# Editing a minibinder against ribosomal protein bS6

The target is small ribosomal subunit protein bS6 from Desulforudis audaxviator: MRQYEVMYILKPDLEDEESTQLIEKFSKIITDRDGEITELNRWGKRRLAYEIKDYREGHYVVMKCRAEHAAAQELDRVFRITDGLLRHMIIRED

The starting design is a helical minibinder of 65 residues: SREERLEDAGMAFEFYVEEFLRSGGVDLRLVARIRHYYRELVDDPKFRDFVRRSFREFERALAAR

Structure prediction before any mutation:
């Protein structure tokens, strides 16, 4: 088990239900693989450091978790094929 | 690509500055990370003004502790 900080940015024009479903989907990838979500925060709509795909804003989400490396790899894979996502980072803290 | 790498660096920079400010400027593990990403971004015209602004806030908080 490793400590991860996961940050991702959702498209600002997703419906609340769509955003919630994506957040739950990503969290479930961790918990289905014996991981634990230690913190989950929606920072809300924030201005981006740089325009991404013609968006100047996004919904920032921060998820801190304890997980096996393989779970973090699967989360990364899913992030890369998810259409409602502008950008993501997975950072190992320990 | 270089552009994607700079966008990732910008996201990391903003994320770490926000975490540092939320900690009240006490999470010193973030200082080296913030400076690292700042150096990658400050010379690029697309990012320069944004990162200078946020870096000033970070430095003020660091100095105030």
């Amino acid at each position: 088990m490793r400590q991860y900080e996961v940050m991702y940015i959702l498209k600002p024009d997703l419906e609340d239900e769509e955003s919630t479903q994506l957040i739950e989907k990503f969290s479930k990838i961790i918990t289905d693989r014996d991981g634990e979500i230690t913190e989950l925060n929606r920072w809300g709509k924030r201005r981006l450091a740089y325009e991404i795909k013609d968006y100047r804003e996004g919904h920032y989400v921060v998820m801190k978790c304890r997980a096996e490396h393989a779970a973090a790899q699967e989360l990364d894979r899913v992030f890369r094929i998810t259409d409602g996502l502008l950008r993501h980072m997975i950072i190992r803290e320990d | 690509s270089r552009e994607e790498r700079l966008e990732d660096a910008g996201m990391a920079f903003e994320f770490y500055v926000e975490e540092f400010l939320r900690s009240g400027g006490v999470d010193l593990r973030l200082v080296a990370r913030i400076r690292h990403y700042y150096r990658e971004l400050v010379d690029d015209p697309k990012f320069r003004d944004f990162v200078r602004r946020s870096f000033r806030e970070f430095e003020r908080a660091l100095a105030a502790r």

The site lies mostly on the target's strands. It includes nonpolar and aromatic residues (Met7, Ile9, Trp43, Tyr60, Val62, Met89, Ile91) and charged ones (Glu5, Arg46, Arg47, Lys64, Arg87). Target loops add Ala49, Tyr50 and Glu93, and a helix adds Arg80.

All structures and binding outcomes here are computed predictions, not measured results. Each round edits the working design, the best binder so far. Residues below are the binder's unless assigned to the target.

## Round 1: arginine in place of Asp8, tyrosine in place of Phe15

Both positions are in helix 1. Their original contacts are unknown, because the starting design cannot be placed reliably on the target.

The edited binder scores far above the start and becomes the working design. Tyr15 lies against target Glu5, Met7, Trp43, Val62 and Met89 and hydrogen-bonds to that glutamate, while Arg8 sits near the like charge of target Arg80. Tyrosine plausibly suits a nonpolar patch with an acidic edge, but neither edit is tested alone.

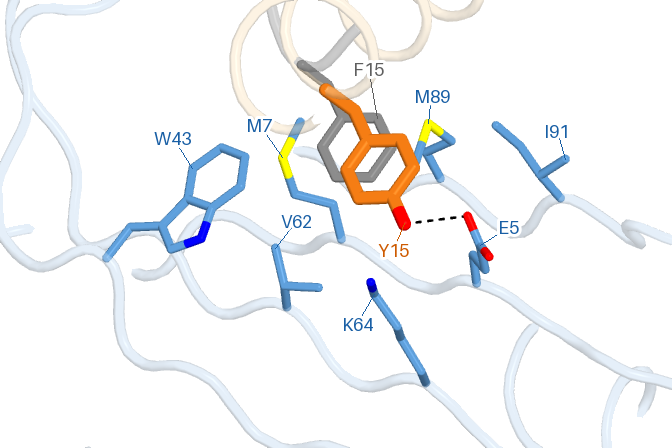
Tyrosine (orange) in place of Phe15 (gray), with target residues in blue, including Glu5, Met7, Trp43 and Met89. Each close-up shows one of several predicted models, with close polar atoms joined by dashes; a bond that most other predictions lack is treated as absent in the text.

## Round 2: proline in place of Glu7, lysine in place of Glu14, tryptophan in place of Tyr15, isoleucine in place of Glu18

Around Tyr15 and its patch, helix 1 has three glutamates at the interface: Glu7 grazes target Tyr50 and Arg87, Glu14 hydrogen-bonds to target Tyr60, and Glu18 meets target Trp43 and Arg46.

The set is predicted to be severely damaging, and no dependable binding mode remains. Proline may distort the helix, tryptophan may be too bulky, and losing three acids probably suits the target's arginines poorly.

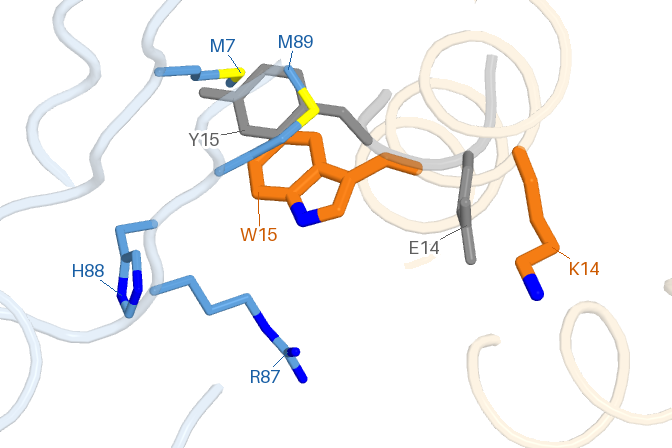
Tryptophan in place of Tyr15 and lysine in place of Glu14, binders overlaid, near target Met7, Arg87, His88 and Met89.

## Round 3: valine in place of both Leu30 and Asp44

Neither Leu30 in helix 2 nor Asp44 in a loop has a lasting contact with the target.

The variant scores level with the working design and is set aside. Both valines stay off the interface, and small changes in polar contacts elsewhere bring no net benefit.

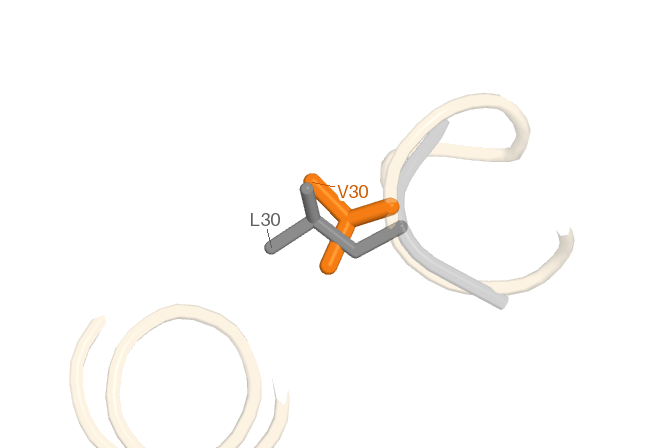
Valine in place of Leu30, with no target residue nearby.

## Round 4: lysine in place of Arg33, glutamate in place of Arg39 and Arg53, asparagine in place of Asp43

Arg33 in helix 2 forms a salt bridge with target Glu93, and Arg53 in helix 3 lies near target Arg47. Arg39 (helix 2) and Asp43 (loop) have no regular target partner.

These edits are predicted to be tolerated, without gain, and are not kept. Lys33 preserves the bridge, and Glu53 forms one with target Arg47. Exposed charge pairs often contribute little in water, which may apply here.

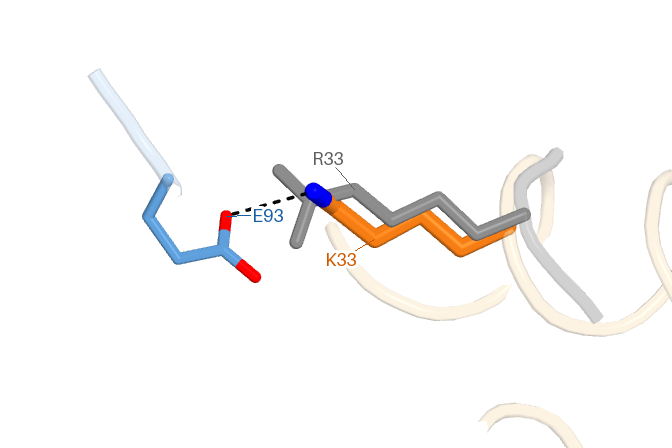
Lysine in place of Arg33, beside target Glu93.

## Round 5: lysine in place of Glu19, valine in place of Leu30

Glu19 in helix 1 pairs with target Lys64, whereas Leu30 is off the interface.

This version scores slightly below the working design. Lys19 bridges to target Glu5 but remains near the positive target Lys64. Arg33 also loses its bridge to target Glu93, and Lys46 its contact with target Tyr50, so the small cost may arise away from the edits.

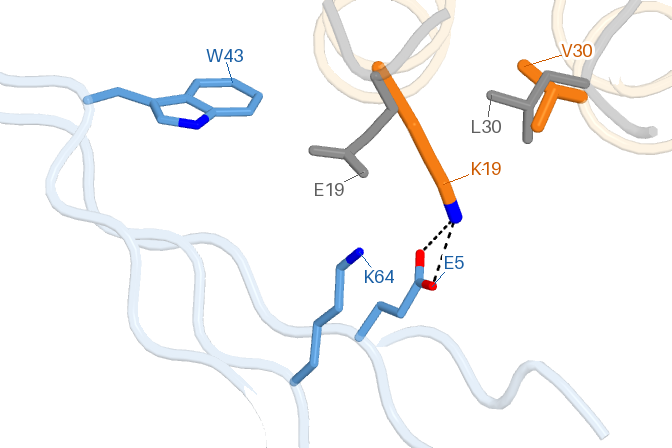
Lysine in place of Glu19 and valine in place of Leu30, with target Glu5, Trp43 and Lys64.

## Round 6: arginine in place of Tyr15, valine in place of Phe47

Tyr15 covers the patch around target Met7, and Phe47 in helix 3 rests against target Tyr50.

The pair is expected to hurt badly, leaving the binder's placement uncertain. Likely causes are a charge on a largely nonpolar surface and the removal of two aromatic contacts at once.

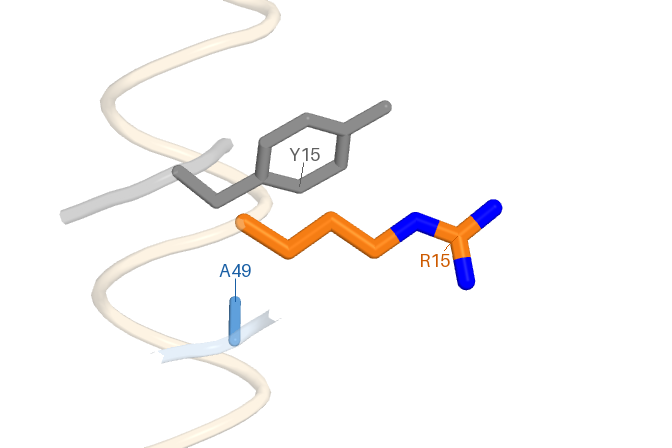
Arginine in place of Tyr15, binders overlaid, near target Ala49.

## Round 7: glutamate in place of Arg22 and Leu28, serine in place of Gly25, leucine in place of Glu40

Arg22 in helix 1 leans on target Trp43. Gly25 in a loop and Leu28 and Glu40 in helix 2 make no persistent contact.

The result falls far below the working design, with no reliable arrangement on the target. Either the interface or the binder's own fold could be disturbed.

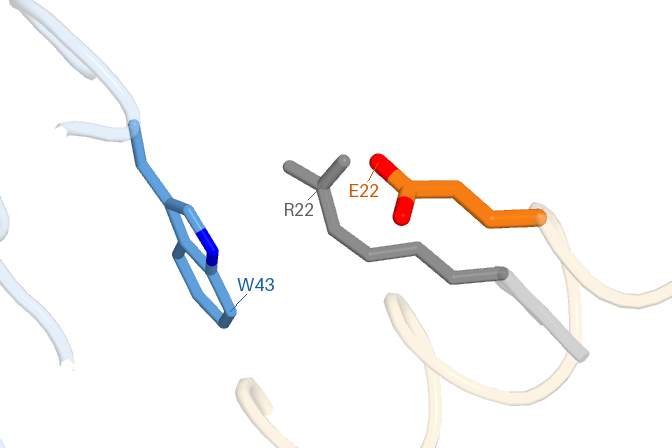
Glutamate in place of Arg22, beside target Trp43.

## Round 8: proline in place of Gly24, alanine in place of Val51

Gly24 lies in a loop and Val51 in helix 3, both off the interface.

The edits are expected neither to help nor to hurt, and are dropped. Neither new residue engages the target, which probably explains the indifference.

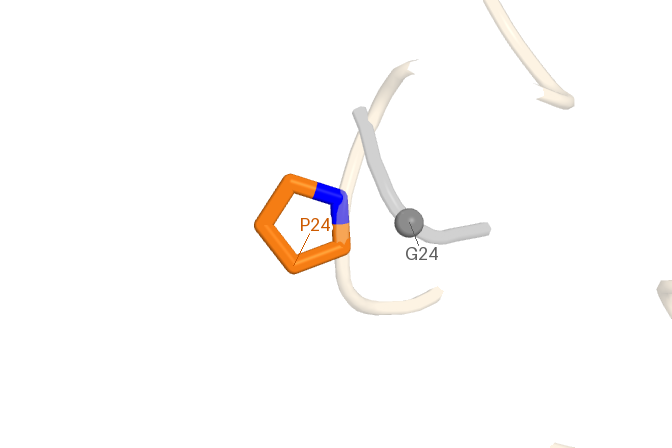
Proline in place of Gly24, with no target residue nearby.

## Round 9: glutamate in place of both Arg22 and Leu28

Two edits from round 7 return. Of the old residues, only Arg22 touches the target, at its Trp43.

Again the change is predicted to be severely damaging and the binder has no settled position, so these two suffice without the others. Glutamate may sit poorly by target Trp43, or a charge at position 28 may upset packing within the binder.

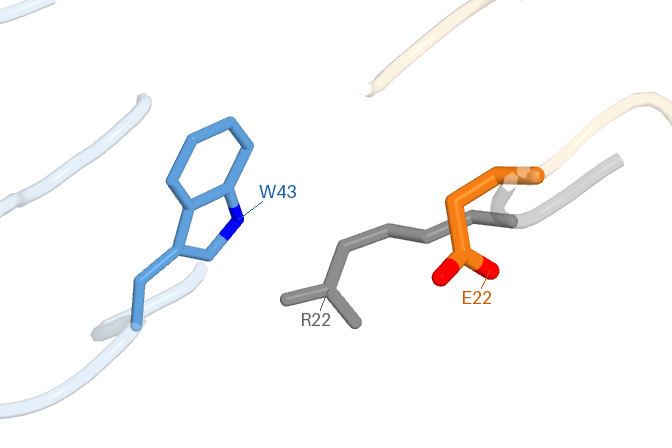
Glutamate in place of Arg22, with target Trp43.

## Round 10: methionine in place of Glu14, tyrosine in place of Glu18

In helix 1, Glu14 hydrogen-bonds to target Tyr60, while Glu18 touches target Trp43 and bridges to target Arg46.

The variant scores on a par with the working design, which stays. Met14 lies against target Trp43 and Tyr60. Tyr18 hydrogen-bonds to target Glu39 and Asn41 and contacts target Trp43 and Val62, both of which Tyr15 gives up. The new interactions appear to offset the lost ones.

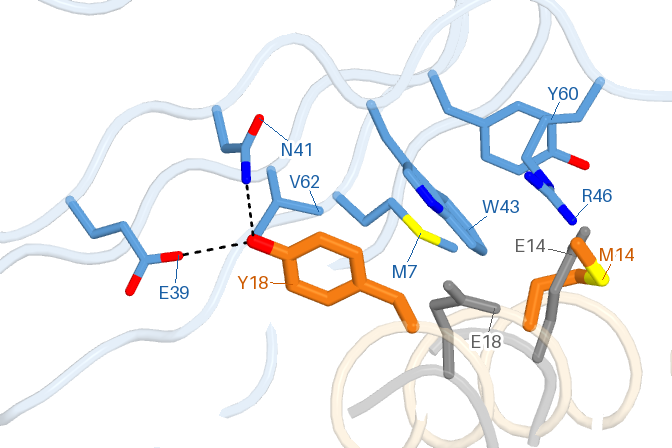
Methionine in place of Glu14 and tyrosine in place of Glu18, near target Glu39, Asn41, Trp43, Arg46 and Tyr60.

## Round 11: lysine in place of Glu19, serine in place of Gly25 and Ala32, valine in place of Asp44

Glu19 bridges to target Lys64. Ala32 in helix 2 and the loop residues Gly25 and Asp44 lack stable target contacts.

This combination is predicted to be advantageous, and all four edits enter the working design. Lys19 again pairs with target Glu5, Glu7 gains a hydrogen bond to target Tyr50, and Glu18 settles against target Arg46. The other three new residues remain off the interface. Since Lys19 accompanies a slight loss in round 5, its bridge alone does not explain the gain.

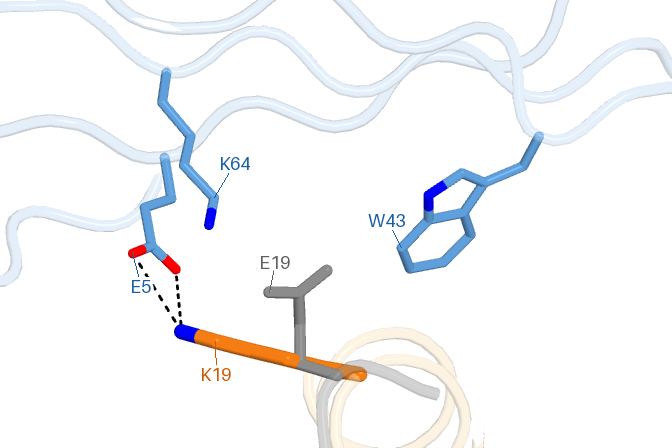
Lysine in place of Glu19, near target Glu5, Trp43 and Lys64.

## Round 12: glycine in place of Arg22, leucine in place of Phe47

Arg22 now rests on target Trp43 and hydrogen-bonds to its backbone, close to the positive target Arg46. Phe47 contacts target Tyr50.

The pair scores about the same and is not adopted. Leu47 still reaches target Tyr50, while Gly22 loses touch with the target. Arg22 thus seems dispensable, suggesting that rounds 7 and 9 reflect an added glutamate or the loss of Leu28.

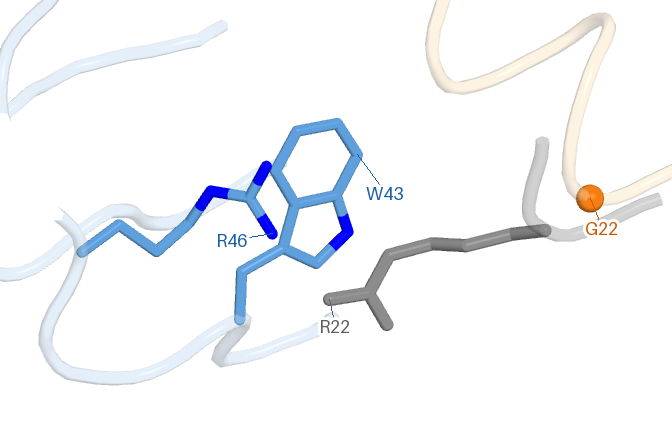
Glycine in place of Arg22, with target Trp43 and Arg46.

## Round 13: tryptophan in place of Met11, glutamine in place of Glu18

Met11 in helix 1 nestles among target Met7, Ile9, Arg87, His88 and Met89. Glu18 bridges to target Arg46.

These edits are expected to hurt. Of that cluster, Trp11 keeps only target Arg87, and Gln18 reduces the bridge to a hydrogen bond. A rigid indole probably fits less well than flexible methionine, though the lost charge may also matter.

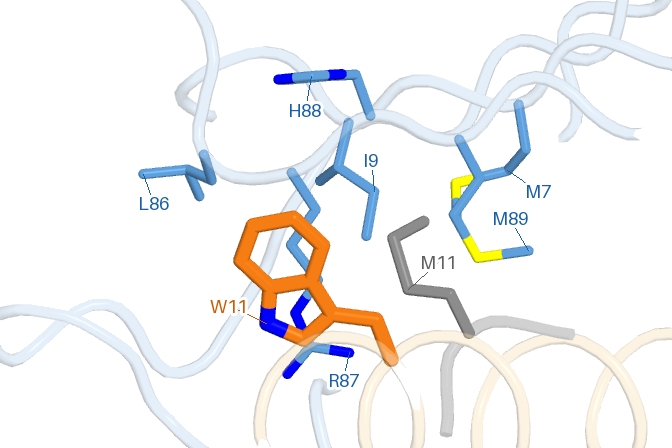
Tryptophan in place of Met11, with target Met7, Ile9, Arg87, His88 and Met89.

## Round 14: glutamine in place of Glu7, arginine in place of Tyr16

Glu7 hydrogen-bonds to target Tyr50 and bridges to target Arg87. Tyr16, also in helix 1, covers target Ile91 and hydrogen-bonds to target Glu93.

The variant scores far below the working design. Gln7 still touches both partners but cannot form a salt bridge, Arg16 only brushes target Ile91, and Arg33 loses its bridge to target Glu93. Both the missing charge pairs and the missing ring could contribute.

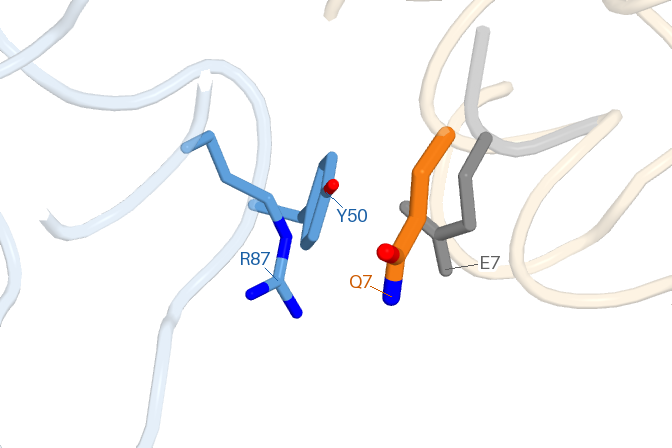
Glutamine in place of Glu7, beside target Tyr50 and Arg87.

## Round 15: glutamate in place of Arg8, phenylalanine in place of Met11, lysine in place of Ala12, glutamine in place of Glu18

Along helix 1, Arg8 is near target Arg80, Met11 occupies its cluster, Ala12 skims target Met89 and Ile91, and Glu18 pairs with target Arg46.

Together the edits are predicted to be highly damaging. Glu8 grazes target Tyr50, Phe11 loses target Met89, and Lys12 lies against that methionine. Positions 7 and 18 lose their salt bridges, although Glu14 gains one to target Arg46. Added bulk at 11 and 12 may unseat the helix.

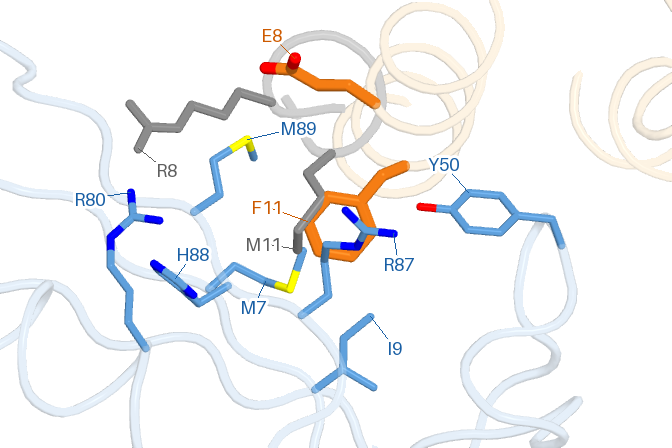
Phenylalanine in place of Met11 and glutamate in place of Arg8, with target Met7, Tyr50, Arg80, Arg87 and Met89.

## Round 16: valine in place of Leu30, arginine in place of His36 and Glu40, asparagine in place of Asp43

None of these helix 2 and loop residues consistently touches the target.

The set is predicted to be tolerated but no better, and is left behind. The replacements also stay off the interface, where added positive charge apparently matters little.

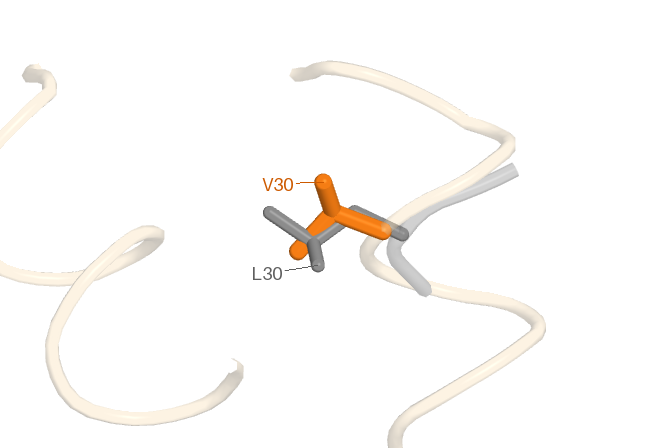
Valine in place of Leu30, with no target residue in range.

## Round 17: glutamine in place of Glu4 and Glu7, arginine in place of Phe47, isoleucine in place of Phe50

In helix 1, Glu4 just reaches target Arg80, and Glu7 engages target Tyr50 and Arg87. In helix 3, Phe47 and Phe50 rest on target Tyr50 and Ala49, respectively.

The combination is expected to hurt greatly, and the binder shifts. Gln7 lies on target Tyr50 and Ile52, Arg47 approaches the like-charged target Arg56, Ile50 meets the target's own Arg47, and Tyr15 leaves target Met89. The original acids and rings may jointly hold the binder in register.

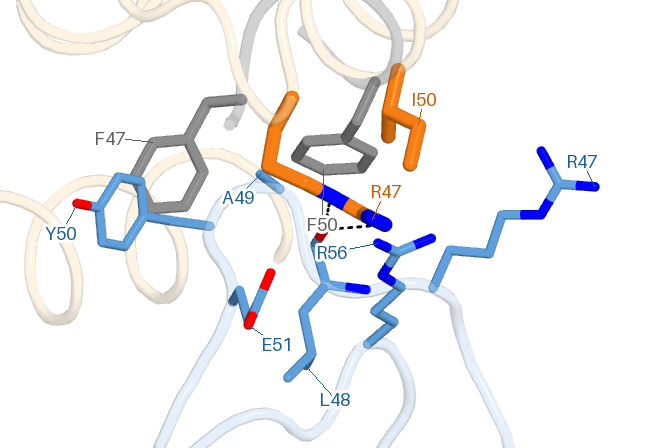
Arginine in place of Phe47 and isoleucine in place of Phe50, binders overlaid, with target Arg47, Ala49, Tyr50 and Arg56.

## Round 18: methionine in place of Lys19, asparagine in place of Asp43

Lys19 bridges to target Glu5 while close to target Lys64. The loop residue Asp43 has no target partner.

The variant scores slightly above the working design and replaces it. Met19 lightly touches target Trp43 and Lys64, Asn43 stays clear, and Tyr16 loses its hydrogen bond to target Glu93. A neutral residue between opposite target charges may avoid repulsion, but the edits are not separated.

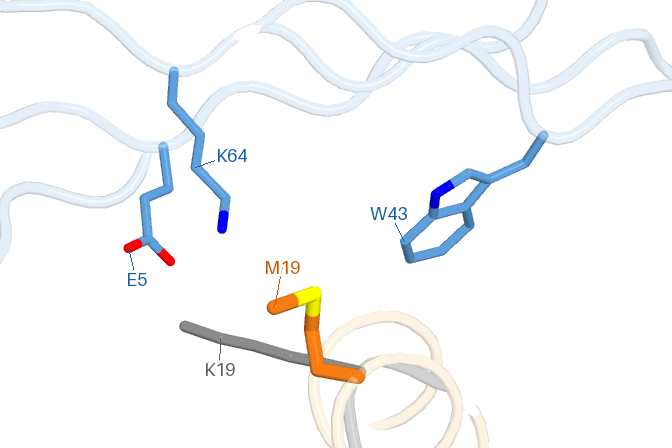
Methionine in place of Lys19, near target Glu5, Trp43 and Lys64.

## Round 19: arginine in place of Glu14, glutamate in place of Phe47

Glu14 hydrogen-bonds to target Tyr60, and Phe47 lies against target Tyr50.

The pair scores far below the working design and yields no trustworthy placement. Arg14 may be repelled by target Arg46, and glutamate is probably a poor substitute for a ring against tyrosine.

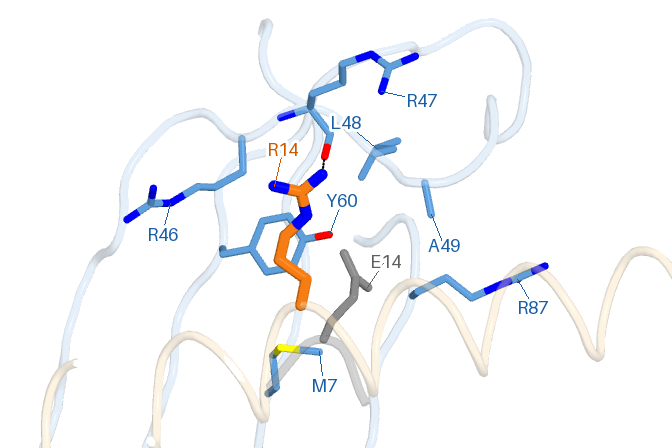
Arginine in place of Glu14, with target Arg46, Arg47, Tyr60 and Arg87.

## The final design

The best design carries the edits of rounds 1, 11 and 18: SREERLERAGMAFEYYVEMFLRSGSVDLRLVSRIRHYYRELVNVPKFRDFVRRSFREFERALAAR

It scores far above the start, and its predicted interface is moderately confident. Its new residues are Arg8, Tyr15, Met19, Ser25, Ser32, Asn43 and Val44.

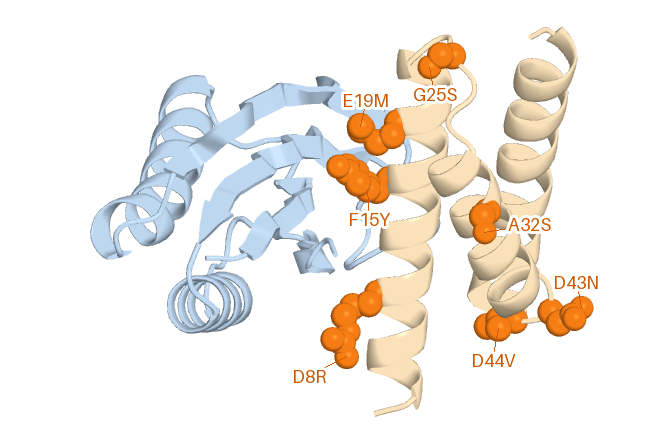
The final complex, with the target pale blue, the binder pale orange and side chains that differ from the start as orange spheres.

## What this target wants from a binder

The predictions favor a helix 1 that covers the target's nonpolar strand surface, with flexible methionine at 11, tyrosine at 15 reaching target Glu5, and tyrosine at 16 over target Ile91. Around these, glutamates at 4, 7 and 18 pair with target Arg80, Arg87 and Arg46, and Glu14 bonds to target Tyr60. Methionine at 14 with tyrosine at 18 is a comparable alternative. Arginine or lysine at 33 meets target Glu93. Helix 3 covers target Tyr50 and Ala49 with phenylalanine or leucine at 47 and phenylalanine at 50.

The predictions disfavor designs with aromatic residues at 11, tryptophan or arginine at 15, positive charge at 14 or 16, loss of the acid at 7, valine or a charge at 47, or glutamates at both 22 and 28. Each warning comes from combined edits, so individual blame remains uncertain. Rounds confined to positions off the interface bring no predicted gain.